An antibody Fv against the SPOR domain of FtsN

Target, the SPOR domain of cell division protein FtsN from Caulobacter vibrioides: AVSTGPASVQIGALSSPALADKAWAEAVRLAPGLAAGKGKKVETVDKNGTTLYRTSVTGFATREAAKAFCEAIAASGKSCFVK

Starting Fv: VH: EVQLVESGGGLVQPGGSLRLSCAASGFTFSDYGMNWVRQAPGKGLEWVGEIQSKPRSYTTHYAESVKGRFTISRDDSKNSLYLQMNSLKTEDTAVYYCARGLDQTGSYNPDGGILAPWGQGTTVTVSS VL: DIVMTQTPLSLSVTPGQPASISCKSSQSLEDEDYFIEPNWVLQKPGQSPQRLIYESGFRDSGVPDRFSGSGSGTDFTLKISRVEAEDVGVYYCMQYFTPPTFGQGTKLEIK

Predicted starting complex, target first:
């Protein structure tokens, strides 16, 4: 089952949907216990004529839980941003 | 295997013109934007310009240093990228590389993003 | 244009030791809606440039896991956990907003 909740962790804006999926899978792999049951959100964003795919791990019950996930993957060098 | 091969470099006098070509293979050329990047002797990399793909209406952009003098074009039927260089200056002396840009179709594409792969380069020398 | 500033410009490393290269952008590569990370490119002696790290810290095909890229905002870092002889060359960071711009390069040598 996919967790629900208001908080999310943005892991970047990627140049294609395939790269967005790859980034999400990599983030989950770096902290699998904290990512268990979490969802994926991919949104298009236009910047200067370029379409980017803003990618997030979703379904954190609290911002504190999202921050813990972000801190865990940042320890492995993955940039992130709590929403 | 994706390959990019530049050609057309040579020696030219200031004020002269030269046309570079980049032959592409191993991917659907018409789906990707393409870039030119140069490297003056002993110096770093400098982006020269881009041409976007057919889905993006072949839009071009240029570095300020070459705007008005250089023209980028492409022929999707020949898998070829071109750089027309006019009014050449000694500071245009460099190795010129073509490099693949982004897939601009919006399709699901696992190939990586901008500026890979790069060609082997072609040398342009502008000297009296 | 976004200026990318690398430090150091030259670095000499004993084989097996770590190395770290800093890249700072003149404007944040992060805003309220999203962030992006720069690419890292290596030019080995006598060769054309080759991409090492792109987008969300992805290593390009064939790039060893001892290379990693990280950072956010204006501060980005390429790390090599154990430098090997094959790592010699010039490393560039590059942002890919229009127009793309490169750092000045960092020459890595083995001592």
């Amino acid at each position: 089952a996919v967790s629900t909740g208001p908080a999310s962790v943005q892991i970047g804006a990627l140049s294609s949907p395939a790269l967005a999926d790859k980034a999400w899978a990599e983030a989950v792999r770096l902290a699998p216990g904290l990512a268990a049951g979490k969802g994926k959100k991919v949104e298009t964003v236009d910047k200067n004529g370029t379409t980017l795919y803003r990618t997030s791990v979703t379904g954190f019950a609290t911002r504190e839980a999202a921050k813990a996930f972000c801190e865990a993957i940042a320890a492995s060098g993955k940039s992130c941003f709590v929403k | 295997e994706v390959q990019l091969v530049e050609s057309g470099g040579g020696l030219v006098q200031p004020g002269g013109s030269l046309r570079l070509s980049c032959a592409a293979s191993g991917f659907t050329f018409s789906d990707y934007g393409m870039n030119w990047v140069r490297q003056a002797p002993g110096k770093g990399l400098e982006w020269v310009g881009e041409i976007q793909s057919k889905p993006r209406s072949y839009t071009t952009h240029y570095a300020e240093s070459v705007k008005g003098r250089f023209t980028i074009s492409r022929d999707d039927s020949k898998n070829s990228l071109y750089l027309q260089m006019n009014s050449l200056k000694t500071e245009d002396t460099a190795v010129y590389y073509c490099a693949r840009g982004l897939d601009q179709t919006g399709s699901y594409n696992p190939d990586g993003g901008i500026l890979a792969p790069w060609g082997q380069g072609t040398t342009v020398t502008v000297s009296s | 244009d976004i200026v990318m500033t690398q430090t150091p410009l030259s670095l000499s490393v004993t084989p097996g030791q770590p190395a770290s290269i800093s890249c700072k952008s003149s404007q944040s590569l992060e805003d309220e809606d999203y962030f992006i990370e720069p690419n890292w490119v290596l030019q080995k002696p006598g060769q054309s440039p080759q991409r090492l790290i792109y987008e969300s810290g992805f290593r390009d095909s064939g790039v060893p896991d001892r290379f990693s890229g990280s950072g956010s905002g204006t501060d980005f870092t390429l790390k090599i956990s154990r430098v090997e002889a094959e790592d010699v060359g010039v490393y560039y960071c590059m942002q890919y907003f229009t127009p793309p711009t490169f750092g000045q390069g960092t020459k890595l040598e083995i001592k």

The site spans a helix (Pro17 to Glu26), neighboring strands and their loops. The light chain (LC) lies against the strands around Gly12 and Phe81 and along the helix, while the heavy chain (HC) meets the helix's first turn and the Gly49 loop. Binder residues are marked HC or LC, and unmarked residues are the target's. Numbering runs sequentially along each chain.

All structures and binding outcomes here are computational estimates, and none has been measured. Each round is compared with the baseline, the best design so far.

1. HC Asn109Ser and LC Ser56Asp are made together. The asparagine's backbone hydrogen-bonds to Ser16, and LC Ser56 bonds to Lys78 through backbone and side chain. In this variant, the predicted hold on the target is about unchanged, and the baseline stays. The Ser16 bond survives, as a backbone bond can. The aspartate meets Ala23 and forms a salt bridge with Lys78, perhaps merely trading one polar contact for another.

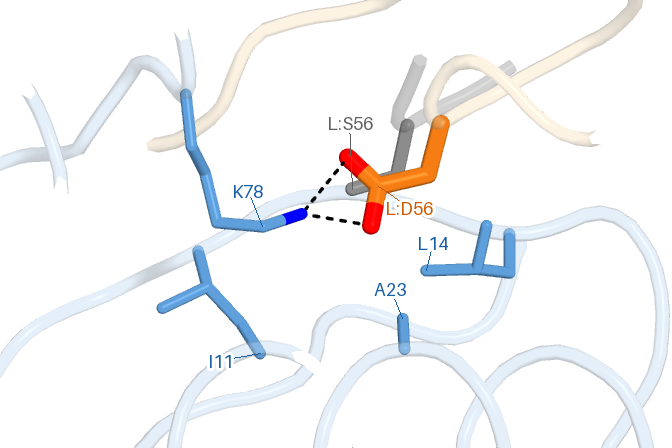
LC Ser56Asp beside Ile11, Leu14, Ala23 and Lys78, with the old side chain gray, the new one orange and target residues blue. Here and below, any dashes link polar atoms that lie close in one sampled model; only those that persist from model to model count as bonds in the text.

2. HC Tyr108Ser removes a ring that rests against Pro17, Ala18 and Asp21 and hydrogen-bonds to Asp21. The variant is predicted to bind much like the baseline and is not kept. Serine only grazes Ala18, so either the ring is dispensable here or a new salt bridge from LC Asp33 to Lys83 compensates.

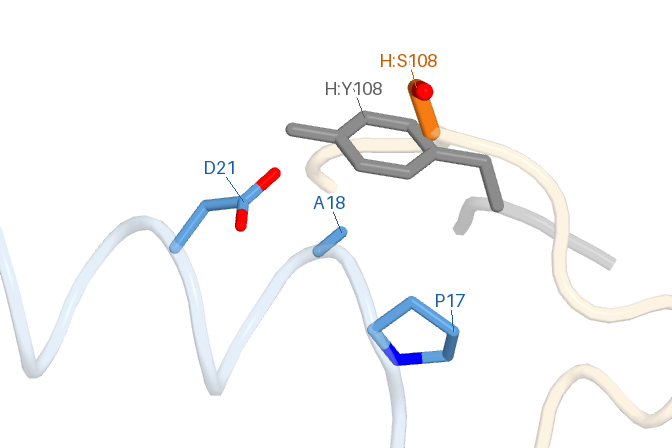
HC Tyr108Ser with Pro17, Ala18 and Asp21.

3. HC Gly113Thr adds a side chain where glycine lightly touches Ser15 and Leu19. Computationally, it binds comparably to the baseline, which stands. Threonine finds no lasting partner, and contacts lost by HC Leu102 and HC Tyr108 may be balanced by light-chain gains.

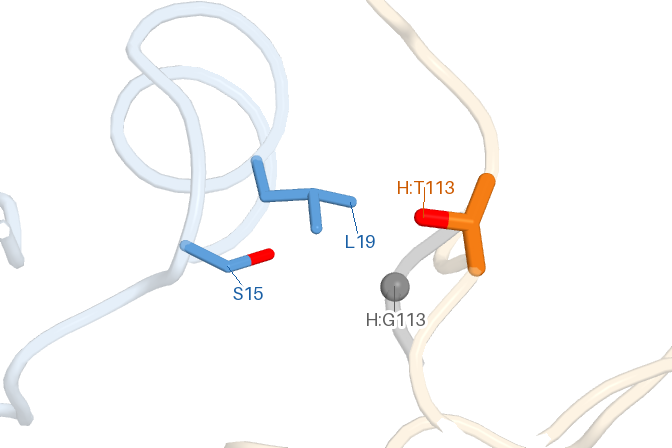
HC Gly113Thr with Ser15 and Leu19.

4. HC Ser107Leu enlarges a residue that just reaches Pro17. Grafting it onto the baseline loosens the predicted grip, and it is dropped. The complex cannot be modelled reliably, so no contacts explain the loss.

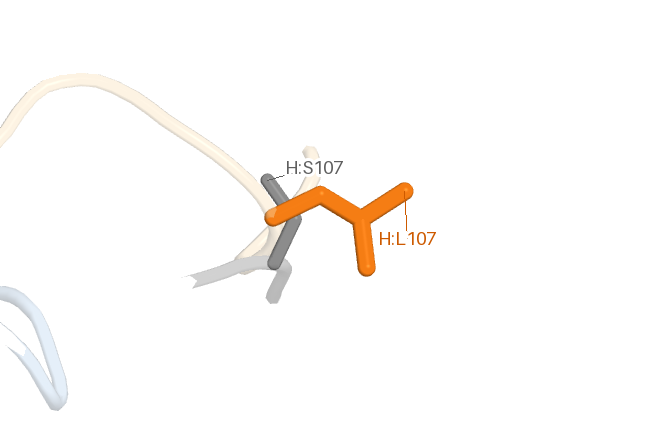
HC Ser107Leu, with no target residue near enough to draw.

5. HC Ser107Tyr replaces the same serine, at the edge of Pro17, with an aromatic residue. In the prediction, this binder probably underperforms the baseline, and it is set aside. Tyrosine only brushes Ser16 and Pro17, while HC Tyr108 loses its Pro17 contact and Asp21 hydrogen bond. Taken with leucine, this suggests that bulk here disturbs the loop.

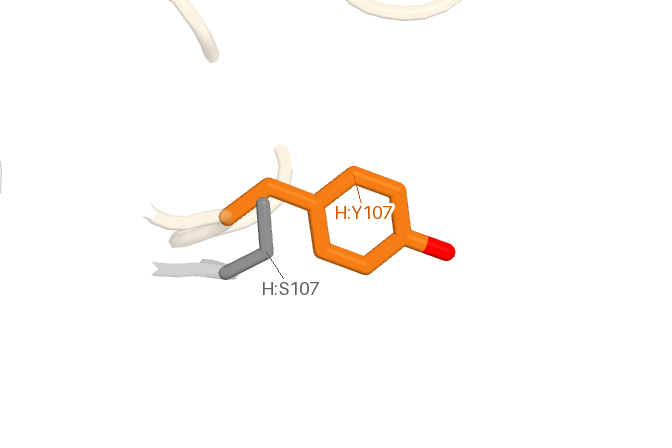
HC Ser107Tyr, with no target residue within drawing range.

6. LC Phe58Gln replaces a ring lying against Leu14, Leu19, Lys22, Ala23 and Glu26. The variant's predicted hold is weaker, so phenylalanine stays. Glutamine touches and hydrogen-bonds to Lys22 but gives up the rest. This patch, rich in aliphatic carbon, probably needs a broad nonpolar partner.

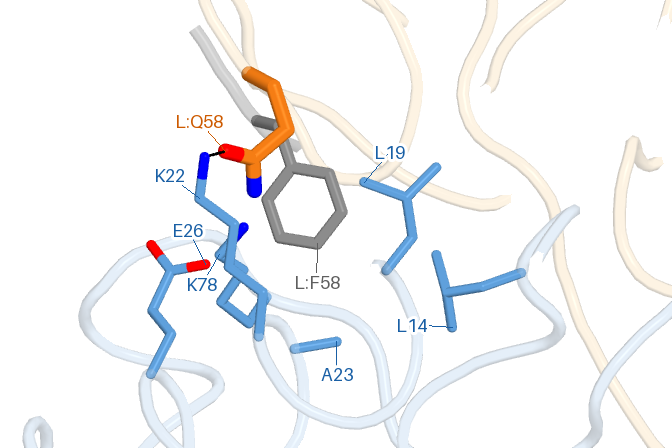
LC Phe58Gln among Leu14, Leu19, Lys22, Ala23 and Glu26.

7. HC Gly106Met is paired with LC Asp33Trp. The glycine skims Pro17 and Tyr53, and the aspartate's backbone bonds to Gln10 and Arg54. The variant is predicted to bind far more loosely and is discarded. No dependable arrangement of the complex emerges. Either larger side chain might crowd its loop, but their effects cannot be separated.

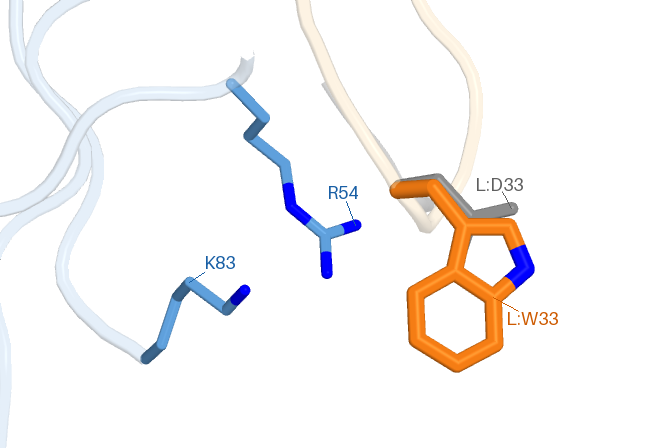
LC Asp33Trp with Arg54 and Lys83.

8. LC Glu37Ser comes with LC Pro99Ser. The glutamate hydrogen-bonds to Ser79, while the proline has no regular target contact. Computed binding compares favorably with the baseline, and both substitutions are carried forward. LC Ser37 keeps the Ser79 bond, and LC Ser99 remains unengaged. LC Glu30 now meets Phe81, and LC Ile36 and LC Tyr96 engage Lys47, although LC Asp33 releases Gln10 and LC Phe35 leaves Ile11 and Gly12. The loops may settle better overall, but neither substitution can be credited alone.

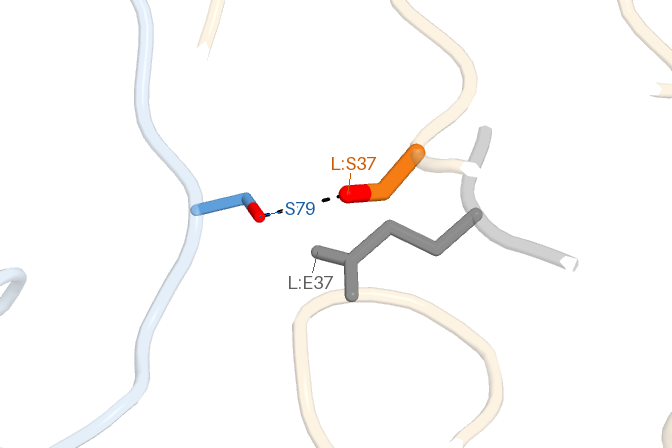
LC Glu37Ser with Ser79.

9. HC Arg56Lys changes a residue that hydrogen-bonds to the Gly49 backbone. Adding it to the baseline greatly improves the predicted grip, making this the new baseline. Lysine keeps that bond and adds one to Thr51, while the light chain recovers its lost contacts with Gln10, Ile11 and Gly12. Since the charge is conserved, the compact amine probably fits this turn better than arginine's broad guanidinium group.

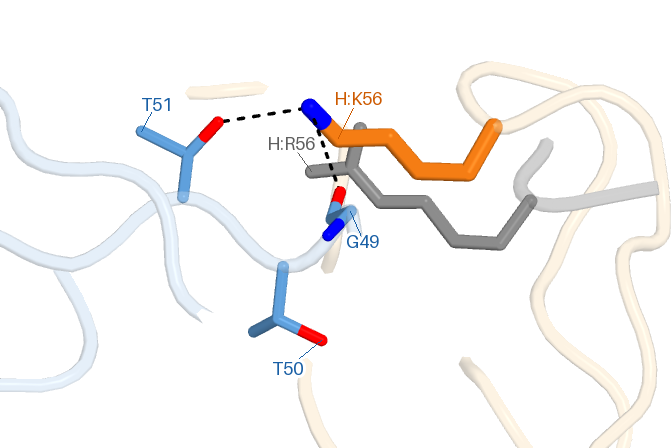
HC Arg56Lys with Gly49, Thr50 and Thr51.

10. HC Tyr108Asp puts an acid in place of the ring covering Pro17, Ala18 and Asp21. The binder bearing it is predicted to underperform the baseline and is not kept. Aspartate still touches Pro17 and Ala18 and bonds to the Ala18 backbone, but loses Asp21. Because serine was tolerated, albeit on an earlier baseline, repulsion from Asp21 is a likelier cause than loss of the ring alone.

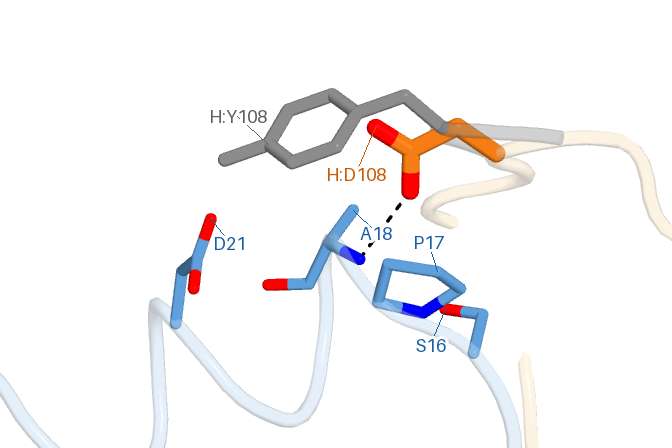
HC Tyr108Asp with Ser16, Pro17, Ala18 and Asp21.

11. HC Ile114Leu alters a residue with no persistent target contact. The modelled hold is essentially unchanged, and isoleucine stays. Leucine also remains off the target, consistent with a conservative exchange having little effect.

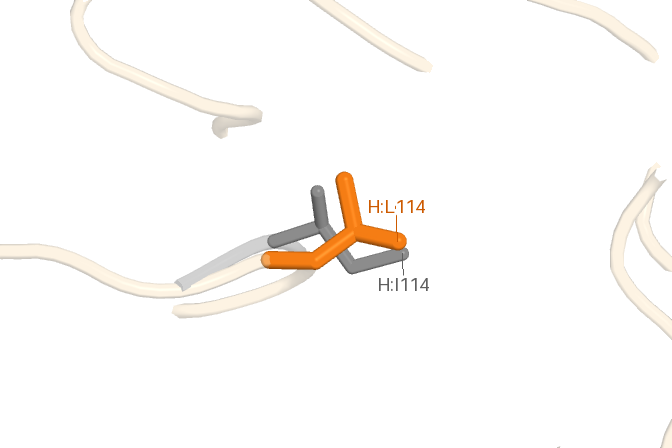
HC Ile114Leu, with no target residue close enough to show.

12. HC Asn109His is combined with LC Thr98Gln. The asparagine's backbone bonds to Ser16, and the threonine grazes Lys47. Predicted binding is looser, and neither is retained. The new residues preserve those contacts, but HC Tyr108 no longer rests on Asp21, HC Pro110 on Ala18, or LC Phe58 on Leu14. The cost appears indirect and could come from either substitution.

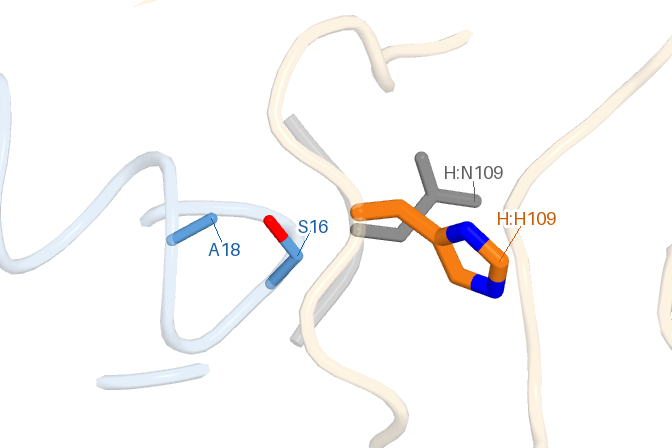
HC Asn109His with Ser16 and Ala18.

13. LC Ser56Tyr enlarges the serine that hydrogen-bonds to Lys78. Computationally, the variant binds on a par with the baseline, which remains. Tyrosine keeps the backbone bond and spreads over Ile11, Ala23, Glu26 and Lys78. However, the side-chain bond disappears and LC Phe58 loses Leu14, so gains and losses may cancel.

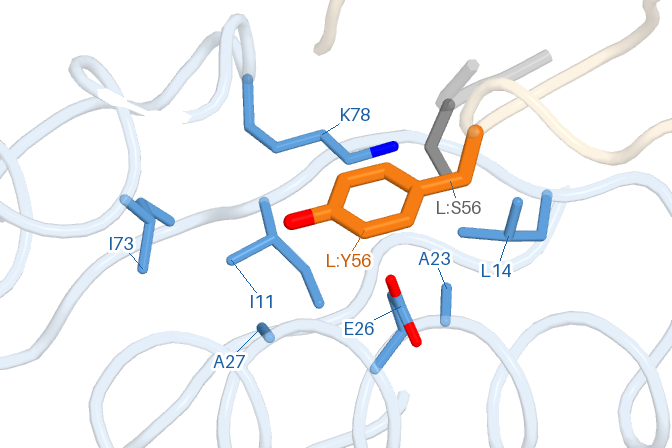
LC Ser56Tyr among Ile11, Leu14, Ala23, Glu26 and Lys78.

14. LC Glu30Met replaces an acid lying against Phe81. Grafted onto the baseline, it improves the predicted grip and is carried forward. Methionine lies against the same ring, with no contact changes elsewhere. A nonpolar, polarizable side chain probably suits the aromatic surface better than a carboxylate, which is costly to strip of water.

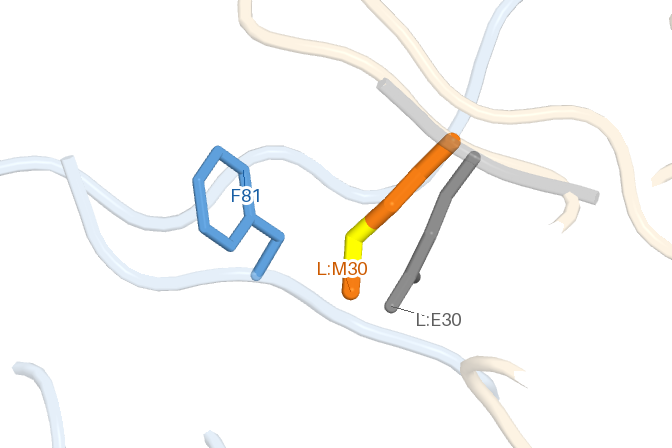
LC Glu30Met with Phe81.

15. LC Phe35Ile changes a residue that nestles against Gln10 to Gly12 and Ser79 to Phe81, and bonds backbone to backbone with Ala13. This binder is predicted to perform like the baseline and is not adopted. Isoleucine preserves these contacts and adds a backbone bond to Gln10, suggesting that nonpolar bulk matters more here than aromaticity.

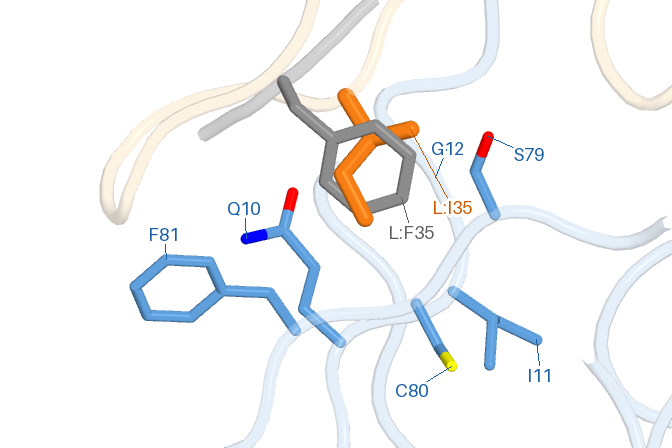
LC Phe35Ile among Gln10, Ile11, Gly12, Ser79, Cys80 and Phe81.

16. LC Asp33Tyr accompanies LC Ser56Met. The aspartate's backbone bonds to Gln10 and Arg54, and the serine bonds to Lys78. The predicted hold is weaker, and the pair is dropped. Both positions keep their backbone bonds, and methionine trades the side-chain bond for contact with Ile11, Gly12 and Leu14. Elsewhere, HC His61 loses Asn48 and LC Met30 loses Phe81. An aromatic residue at LC 33 is a suspect shared with round 7, but neither round isolates it.

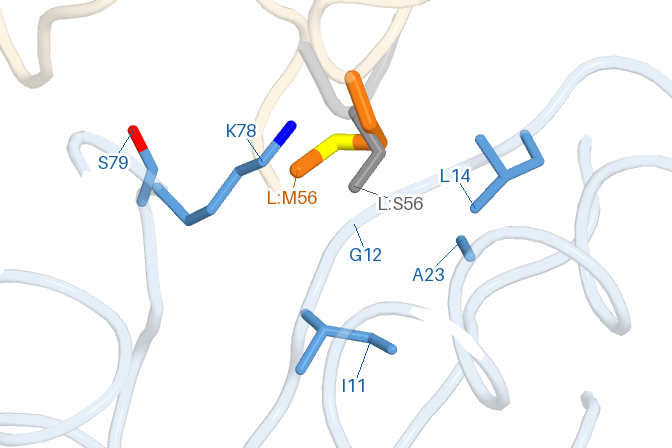
LC Ser56Met among Ile11, Gly12, Leu14 and Lys78.

17. HC Tyr108Asp is made on the baseline that now includes LC Met30, where the tyrosine still covers Pro17, Ala18 and Asp21. Predicted binding is far looser, and tyrosine stays. Aspartate again holds Pro17 and Ala18 but not Asp21, and heavy-chain hydrogen bonds to Asn48, Thr50 and Thr51 disappear. Charge repulsion may shift the heavy chain enough to disturb that second patch.

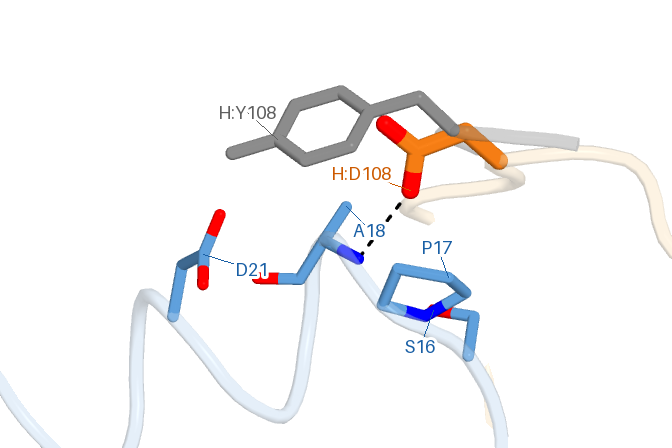
HC Tyr108Asp beside Ser16, Pro17, Ala18 and Asp21.

The best design carries HC Arg56Lys, LC Glu30Met, LC Glu37Ser and LC Pro99Ser. Its interface is modelled with confidence, and it is predicted to bind far better than the starting Fv.

Final Fv: VH: EVQLVESGGGLVQPGGSLRLSCAASGFTFSDYGMNWVRQAPGKGLEWVGEIQSKPKSYTTHYAESVKGRFTISRDDSKNSLYLQMNSLKTEDTAVYYCARGLDQTGSYNPDGGILAPWGQGTTVTVSS VL: DIVMTQTPLSLSVTPGQPASISCKSSQSLMDEDYFISPNWVLQKPGQSPQRLIYESGFRDSGVPDRFSGSGSGTDFTLKISRVEAEDVGVYYCMQYFTSPTFGQGTKLEIK

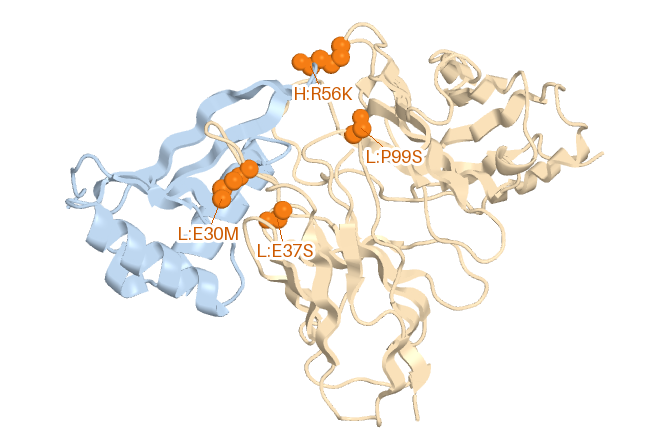
The whole final complex, with the target pale blue, the binder pale orange and side chains that differ from the start as orange spheres.

Against this target, the predictions favor nonpolar light-chain contacts: methionine at LC 30 on Phe81, phenylalanine or isoleucine at LC 35 against the strands, and phenylalanine at LC 58 along the helix. At the Gly49 to Thr51 turn, they strongly favor lysine over arginine as the hydrogen-bond donor at HC 56. Serines at LC 37 and LC 99 are favored as a pair, with the former bonding to Ser79. Serine suffices at LC 56 beside Lys78, and tyrosine serves at HC 108 over the start of the helix.

The predictions disfavor an acid at HC 108 near Asp21, glutamine in place of the LC 58 ring, and bulk at HC 107. Less certainly, they argue against large aromatic residues at LC 33. They reward a side chain's match to its patch more consistently than the mere addition of contacts.